# Reshaping an antibody against a rhodanese domain

Our target was a rhodanese domain-containing protein from Actinomycetota, or possibly one domain of it: MALGINNSPSIEPEQLEKLIQDGFKLIDVREQDEWNAGHHKSAEHIPMGMITDNMNKFKDSEKYIFVCRSGARSGRVTNFIASQDIESYNLSGGMKELQNFTEKIFNSEGNPGQII

Our starting binder was an antibody Fv: VH: QVQLQESGPGLVKPSETLSLTCTVSGGFSEDEYYVFGWIRQPPGKGLEWIGSIDQYGIALYNPSLKSRVTISVDTSKNQFSLKMNSMTAADTAVYYCAREVGTEVKSSLGFSRYIIAYWGQGTLVTVSS VL: QSALTQPPSVSGAPGQRVAISCTGSSAIIGARNKVHWYQQLPRTAPKLLIYGNDKRPSGVPDRFSGSQSGTSASLVITGLQPEDEADYFCQSTDSSTRAKVFGTGTKVTVL

Computed backbone of the complex, before any changes:
């Protein structure tokens, strides 16, 4: 029996589109200005500081991918949400890496966005 | 492997604030993720979860207690703590600190389920004038 | 009042089988929730006995077994022994609030 496993599960940017097609929910935990400048069109925005106030939005029947700029903030969020028995994964390399693997980055006006 | 020890006053006056500390022997490894909790048990009664906190300070609380509870962590001291405001006689209980751990990998992507696995000895807190 | 209900007490003679039920709403015991069981010997802290519905940590005798079906979970003790006299608590997580919820507790008495 394996007790004491504490890890930060993650996925690579190349996997994202397939996982979204399989029903995984992408959550962007960056601040509002980062989101407004450019974000993945399939993402929902919940800034890191708002995660615990929004716990009721996370369903244990769904699977989540958290993303931030570089992966650090979203790694902490992923560990926390996974510790609450909600299947979740960190996007390795964050939006910085993801922008190299997708054309679906838009600003809040619907135009091509920038990762800041 | 990890041992937990509660410390703090055994007696608190009504309306005052309880302050308890849990010391985590063995410390914190930078390569591990840690989750801790506080649970209480009134004499002769059942267990009530108060809240949980990770080493980064992200906390979640029992909704019935949330308005008067704060849990904090200080990794440099290998400690986490509980403050509970506005104590009443109904808050008389044994207070336990605990550690939650991941169990088995649930998927090829590395997801694990967490459980409350290790408990301190408990400390009795009596609320009396 | 706890959302996980257990009988207040059960009893049996040494060698007998006892079962402890744990019942809650589908938000607390359902297809995705896992039930854990804790044994609390007199004047001691609770100890993890069963996790993930039916798994035993190292050192827990195989006369303890757990199961879950529908909105109910069960802890079964076979070959009851005097040292099994303790309080037993089930525990799950409320999927709507993410709060950890303990059952009302069951005192096992060995006759």
């Amino acid at each position: 029996m394996a007790l004491g496993i504490n890890n930060s599960p993650s996925i690579e940017p190349e996997q994202l589109e397939k996982l979204i097609q399989d029903g995984f929910k992408l959550i962007d935990v960056r601040e509002q200005d980062e989101w407004n400048a450019g974000h993945h069109k399939s993402a929902e925005h919940i800034p890191m500081g708002m995660i615990t106030d929004n716990m009721n939005k996370f369903k244990d029947s769904e699977k989540y991918i958290f993303v931030c700029r570089s992966g650090a903030r979203s790694g902490r969020v992923t560990n926390f949400i996974a510790s609450q028995d909600i299947e979740s994964y960190n996007l390795s390399g964050g939006m910085k890496e993801l922008q190299n693997f997708t054309e679906k980055i838009f600003n809040s006006e619907g135009n091509p966005g920038q990762i800041i | 492997q990890v041992q937990l020890q509660e410390s703090g006053p055994g007696l608190v006056k009504p309306s005052e604030t309880l302050s308890l500390t849990c010391t985590v022997s063995g410390g914190f490894s930078e390569d591990e993720y840690y989750v801790f909790g506080w649970i209480r048990q009134p004499p002769g009664k059942g267990l009530e979860w108060i809240g949980s906190i990770d080493q980064y300070g992200i906390a979640l609380y029992n909704p019935s207690l949330k308005s008067r509870v704060t849990i904090s962590v200080d990794t440099s001291k290998n400690q986490f703590s509980l403050k509970m405001n506005s104590m009443t006689a109904a808050d008389t209980a044994v207070y336990y600190c605990a550690r939650e751990v991941g169990t088995e990998v649930k998927s090829s992507l590395g997801f694990s389920r967490y459980i409350i696995a290790y408990w301190g000895q408990g400390t009795l807190v009596t609320v009396s004038s | 009042q706890s959302a996980l209900t257990q009988p207040p007490s059960v009893s049996g003679a040494p060698g007998q089988r006892v079962a402890i039920s744990c019942t809650g709403s589908s938000a607390i015991i359902g297809a995705r929730n896992k039930v854990h069981w804790y044994q609390q010997l007199p004047r001691t802290a609770p100890k993890l006995l069963i996790y993930g519905n039916d798994k035993r940590p190292s050192g827990v005798p195989d006369r303890f077994s757990g199961s879950q079906s529908g909105t109910s979970a069960s802890l079964v003790i076979t070959g009851l022994q005097p040292e099994d006299e303790a309080d037993y608590f089930c525990q799950s997580t409320d999927s709507s609030t993410r709060a950890k919820v303990f059952g009302t507790g069951t005192k096992v008495t060995v006759l």

Let's get our bearings. The antibody sat across the target helix bearing Arg76, Phe80 and Gln84, reaching the loop beyond it, around Asp85, and a second helix bearing Met48, Thr52 and Met55. Numbering runs sequentially along each chain. Antibody residues always carry a VH or VL label, and unlabelled residues are the target's. Every structure and every verdict on binding here was computed, not measured.

## 1. VH Y114F

We began in CDR-H3, where VH Tyr114 rested against Ser83. Think of VH Y114F as roughly neutral for predicted binding. The phenylalanine touched Ala82 and Ser83, while VH Phe111 lost Tyr89. The hydroxyl probably mattered little, and the starting design remained the current lead.

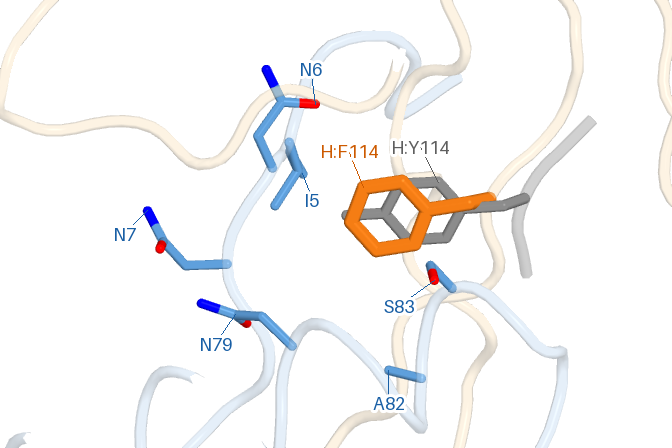
VH Y114F near Ala82 and Ser83, with the old side chain gray, the new one orange and target residues blue. Only one of the repeated predictions is pictured each time, with dashes for its possible hydrogen bonds; the text goes by what most predictions agree on, which may be fewer bonds.

## 2. VH L109V

In the same loop, VH Leu109 lay against Ile11, Phe24 and Tyr89. VH L109V seemed to enhance predicted affinity, and this design became the current lead. The pose shifted: valine only grazed Pro9 and Glu87, VH Ser107 and VH Phe111 let go of Tyr89, and VH Lys66 formed a salt bridge with Asp53. The benefit may have come from that repositioning.

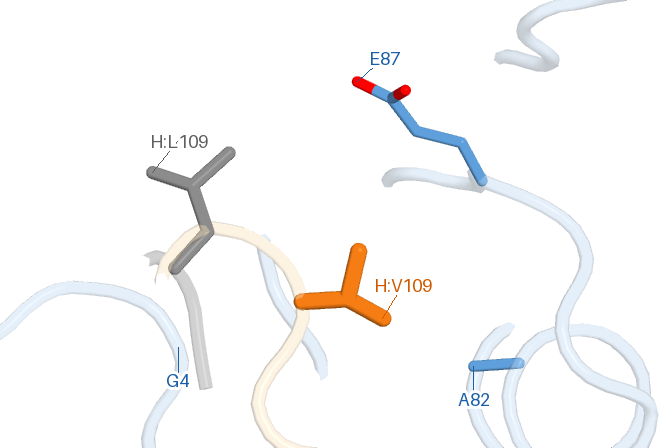
VH L109V near Gly4, Ala82 and Glu87, with the old binder laid onto the new pose.

## 3. VL R98N

Over in CDR-L3, VL Arg98 touched Met55 and hydrogen-bonded to the Gln84 backbone. VL R98N led to a large predicted affinity loss, so arginine stayed. The variant could not be placed reliably, but asparagine, shorter and uncharged, plausibly failed to reach those partners.

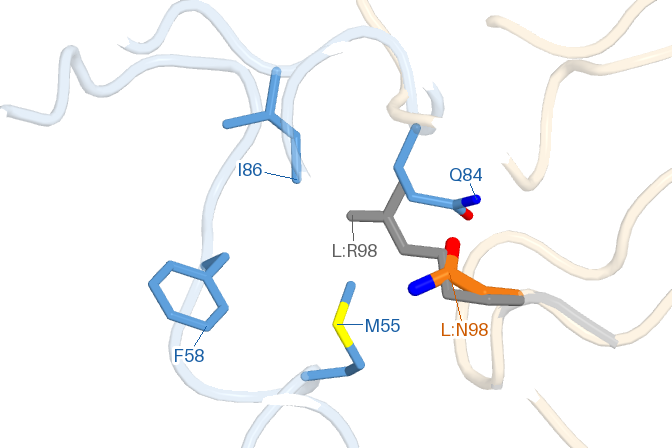
VL R98N laid onto the earlier pose, near Met55, Gln84 and Ile86.

## 4. VH L60T

VH Leu60, in CDR-H2, only brushed Thr52, Met55 and Gln84. Think of VH L60T as a predicted downgrade, which was set aside. Threonine met Phe80 in a shifted pose, and VL Arg98 gained a salt bridge to Asp60. However, the bridges from VH Lys66 to Asp53 and VH Arg113 to Asp85 broke, perhaps outweighing the gains.

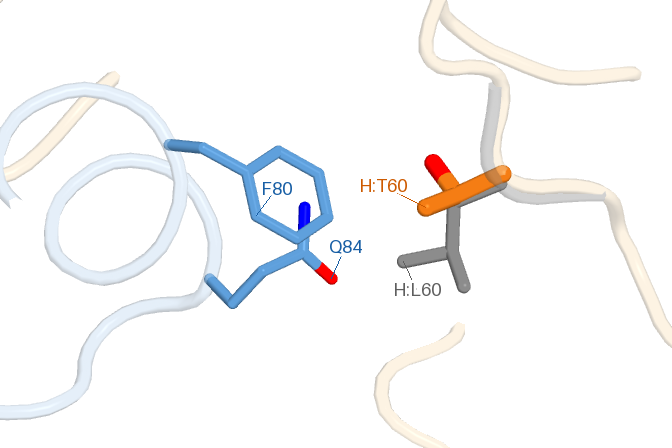
VH L60T near Phe80 and Gln84, with the old binder laid onto the new pose.

## 5. VH R113G

In the current lead, VH Arg113 of CDR-H3 leaned on Asp85 and paired with its charge. VH R113G seemed to diminish predicted affinity sharply and was dropped. No dependable pose emerged. Glycine removed the charge and may also have loosened the loop.

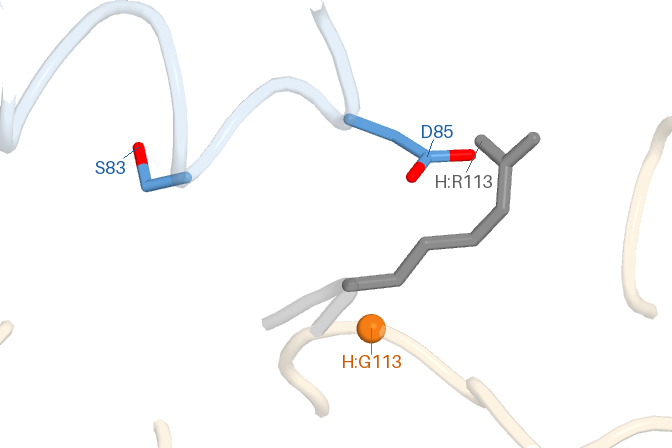
VH R113G laid onto the earlier pose, near Ser83 and Asp85.

## 6. VH I58V and VH G110N

Here two substitutions came together. VH Ile58 in CDR-H2 contacted Met48 and Phe80, while VH Gly110 in CDR-H3 skimmed Ile5. The pair brought a large predicted affinity loss, and neither was kept. The binding geometry was uncertain. Valine may have offered too little surface, or asparagine may have strained the loop, but we cannot separate the two.

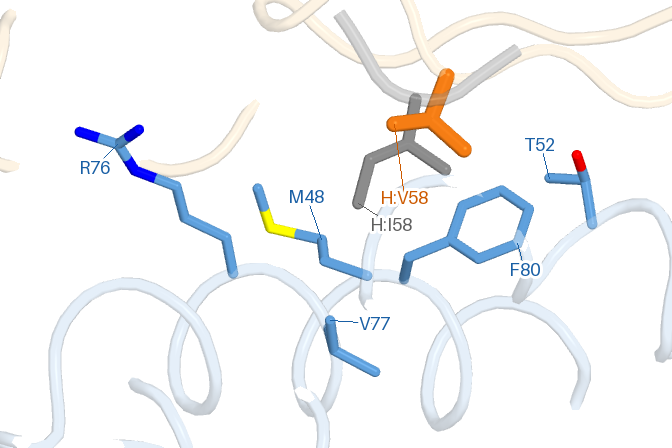
VH I58V among Met48, Thr52, Arg76, Val77 and Phe80.

## 7. VH I58M

This design changed only VH Ile58, the neighbor of Met48 and Phe80. Think of VH I58M as a major upgrade to predicted binding; it became the current lead. Methionine contacted Ile51, Thr52, Val77 and Phe80, and VL Arg98 gained a salt bridge to Asp60. The longer, unbranched side chain probably reached further into the hydrophobic patch between the helices.

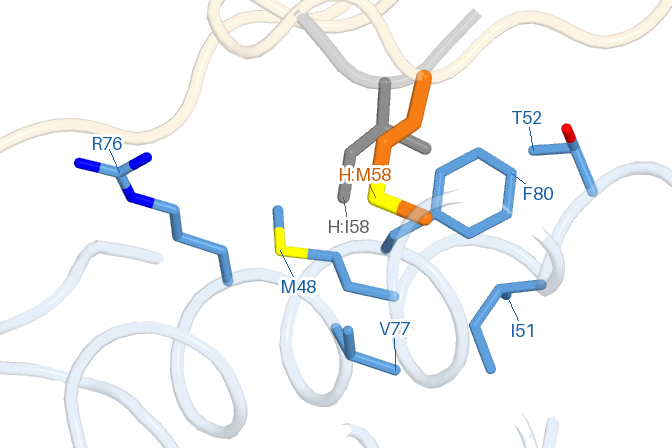
VH I58M among Ile51, Thr52, Val77 and Phe80.

## 8. VH M58W

VH Met58 now spanned both helices, so what would tryptophan do there? VH M58W seemed to diminish modelled affinity greatly, and methionine stayed. The ring touched Met48, Arg76, Val77 and Phe80 but lost Ile51 and Thr52, and the pose moved. Despite a new backbone hydrogen bond from VH Tyr114 to Asp85, the indole was probably too bulky to seat well.

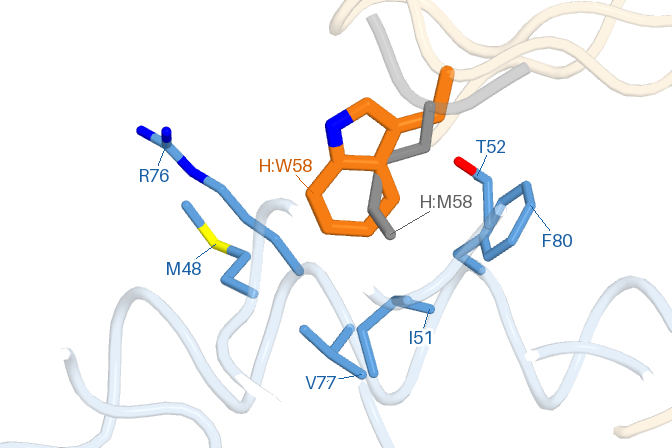
VH M58W among Met48, Arg76, Val77 and Phe80.

## 9. VH F111Q

Back in CDR-H3, VH Phe111 lay against Glu87. VH F111Q gave a predicted affinity loss and was discarded. Glutamine found no lasting partner, suggesting that a broad, flat ring suited this loop better than a flexible amide, even beside an acidic residue.

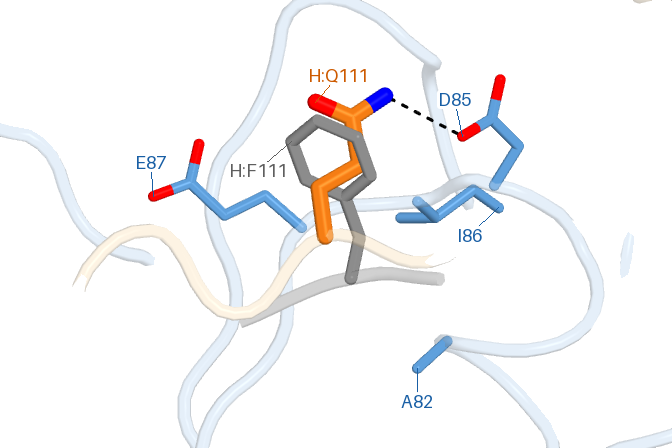
VH F111Q near Ala82, Asp85, Ile86 and Glu87.

## 10. VH D54S

VH Asp54 in CDR-H2 made only glancing contact with Phe80. Think of VH D54S as a severe predicted downgrade, so aspartate stayed. Serine made no consistent contact, while VH Tyr33 gained packing and a backbone hydrogen bond with Asn6. Those contacts do not explain the loss; perhaps aspartate helped shape its own loop.

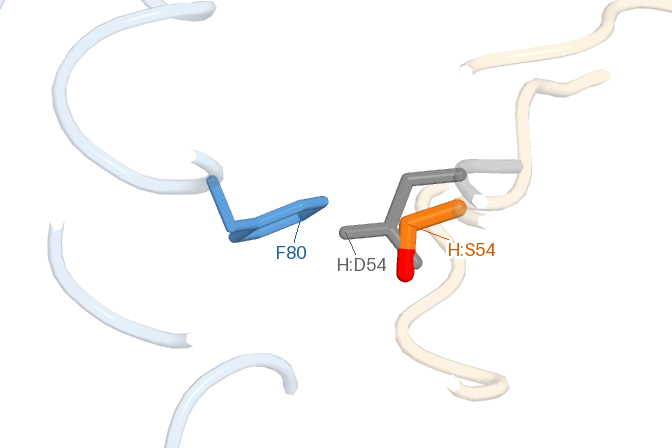
VH D54S beside Phe80.

## 11. VH L60Y

By now, VH Leu60 sat against Thr52 and Phe80. VH L60Y seemed to weaken predicted affinity, and leucine was retained. Tyrosine kept Phe80 and traded Thr52 for Gln84, while VL Arg32 picked up Ser61. With threonine also falling short, this position may have preferred a medium-sized, wholly nonpolar side chain.

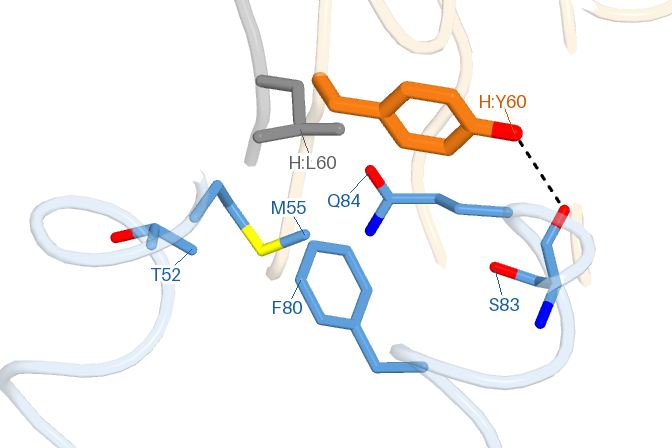
VH L60Y near Thr52, Phe80 and Gln84.

## 12. VH Y56F and VH M58F

Within CDR-H2, VH Tyr56 rested on Arg76, and VH Met58 touched Ile51, Thr52, Val77 and Phe80. Changing both to phenylalanine produced a predicted affinity gain, and both entered the current lead. VH Phe56 kept Arg76, while VH Phe58 contacted Met48, Thr52, Arg76, Val77 and Phe80. A single ring may have fitted where tryptophan could not, though neither substitution can take the credit alone.

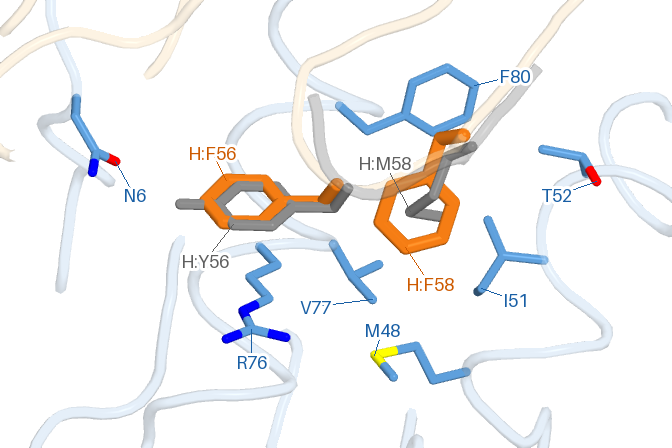
VH Y56F and VH M58F near Met48, Thr52, Arg76, Val77 and Phe80.

## 13. VH E32S

VH Glu32 in CDR-H1 lightly brushed Gly4, Ile5 and Asn6. Think of VH E32S as about neutral for computed binding, leaving the current lead unchanged. Serine still grazed Gly4 and Asn6, so the charge probably contributed little at this edge.

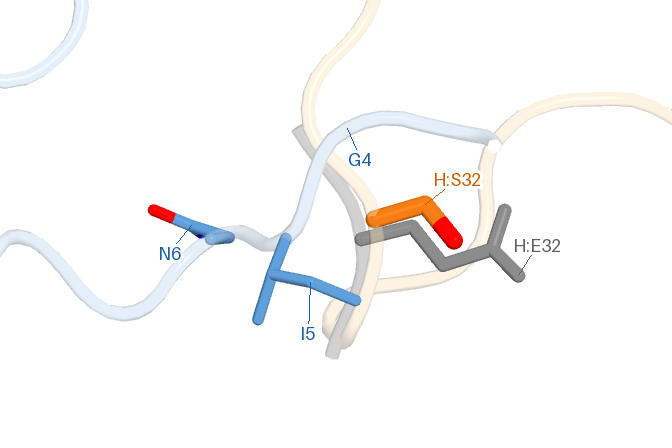
VH E32S near Gly4, Ile5 and Asn6.

## 14. VH F58S

VH Phe58 lay across both helices, from Met48 and Thr52 to Phe80. VH F58S seemed to cut predicted affinity drastically and was rejected. Serine held no stable contact, and the antibody adopted a different pose, as we might expect after removing a hydrophobic anchor.

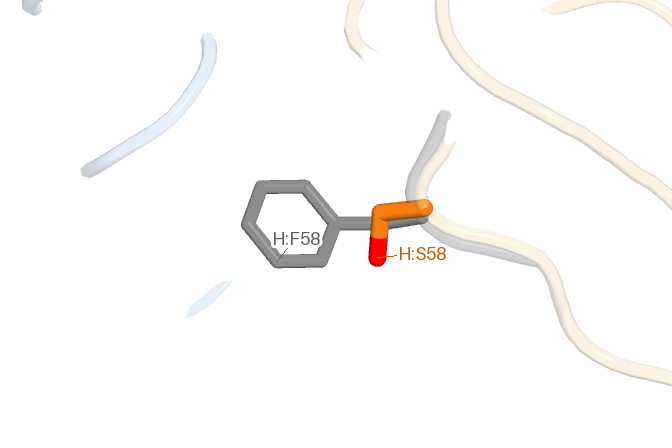
VH F58S, with the old binder laid onto the new pose and no target residue near enough to draw.

## 15. VH S112F

VH Ser112 in CDR-H3 sat at the fringe of Ala82, Ser83 and Asp85. VH S112F led to a predicted affinity loss, so serine stayed. The ring reached Ile5, and VH Phe111 gained Ile86. But VL Arg32 gave up its salt bridge and backbone hydrogen bond with Asp85 for a hydrogen bond to the Asp60 backbone, possibly a poor exchange.

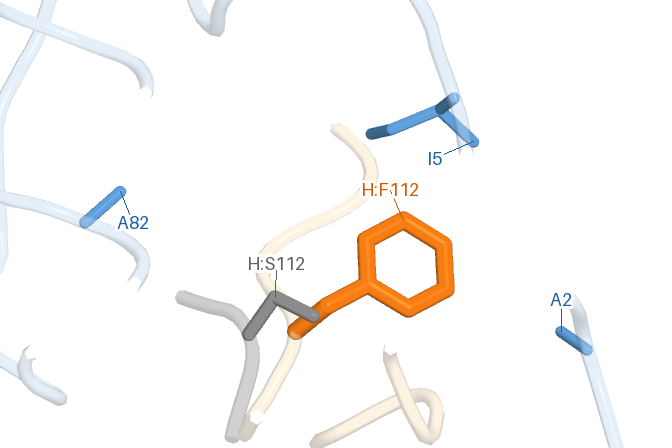
VH S112F near Ala2, Ile5 and Ala82.

## 16. VH F58L and VH G102S

VH Phe58 bridged the helices, while VH Gly102 in CDR-H3 skirted Ala2 and Gly4. Think of this pair as a downgrade to predicted binding; neither was carried forward. Leucine retained only Thr52 and Phe80, and serine found no steady partner. New backbone hydrogen bonds joined VH Gly110 to Ser88 and VH Ser112 to Ala82. Reduced packing is a plausible cause, but the glycine substitution may share the blame.

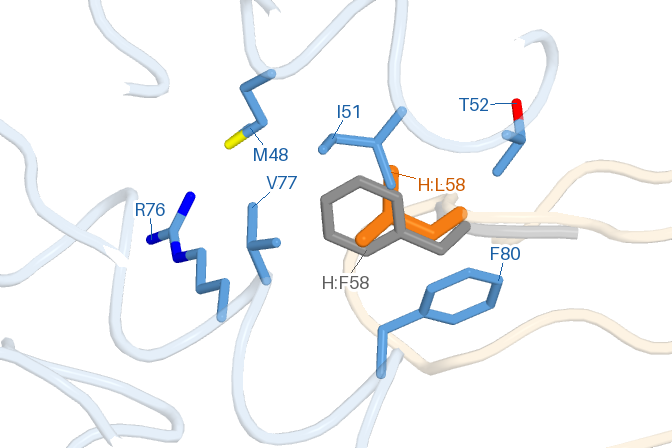
VH F58L among Met48, Thr52, Arg76, Val77 and Phe80.

## What the predictions favored

The best was design 12, which carried VH Y56F, VH I58F and VH L109V relative to the start and was predicted to bind far better: VH: QVQLQESGPGLVKPSETLSLTCTVSGGFSEDEYYVFGWIRQPPGKGLEWIGSIDQFGFALYNPSLKSRVTISVDTSKNQFSLKMNSMTAADTAVYYCAREVGTEVKSSVGFSRYIIAYWGQGTLVTVSS VL: QSALTQPPSVSGAPGQRVAISCTGSSAIIGARNKVHWYQQLPRTAPKLLIYGNDKRPSGVPDRFSGSQSGTSASLVITGLQPEDEADYFCQSTDSSTRAKVFGTGTKVTVL

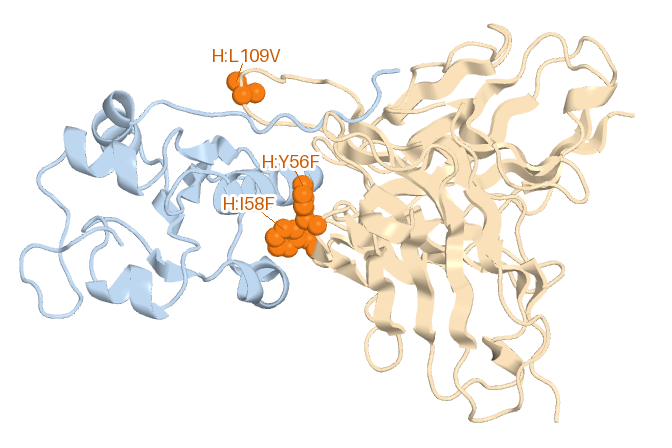
The final complex, with the target pale blue, the binder pale orange and side chains differing from the start as orange spheres.

So what did this target want? The predictions favored a sizeable hydrophobic side chain at VH position 58, between Thr52, Val77 and Phe80. Methionine served well, and phenylalanine did better when accompanied by VH Phe56 against Arg76. Nearby, they favored leucine at VH position 60 and aspartate at VH position 54, despite the latter's slight contact.

They also favored positive charge facing Asp85 and Asp60, supplied by VH Arg113, VL Arg98 and VL Arg32, though the last was never substituted. In CDR-H3, they preferred valine to leucine at VH position 109 and an aromatic ring at VH position 111.

Finally, they argued against tryptophan or serine at VH position 58, against shortening VH Arg113 or VL Arg98, and against a bulky ring at VH position 112. The designs that gained contacts while giving up a salt bridge to Asp85 were predicted to bind less well.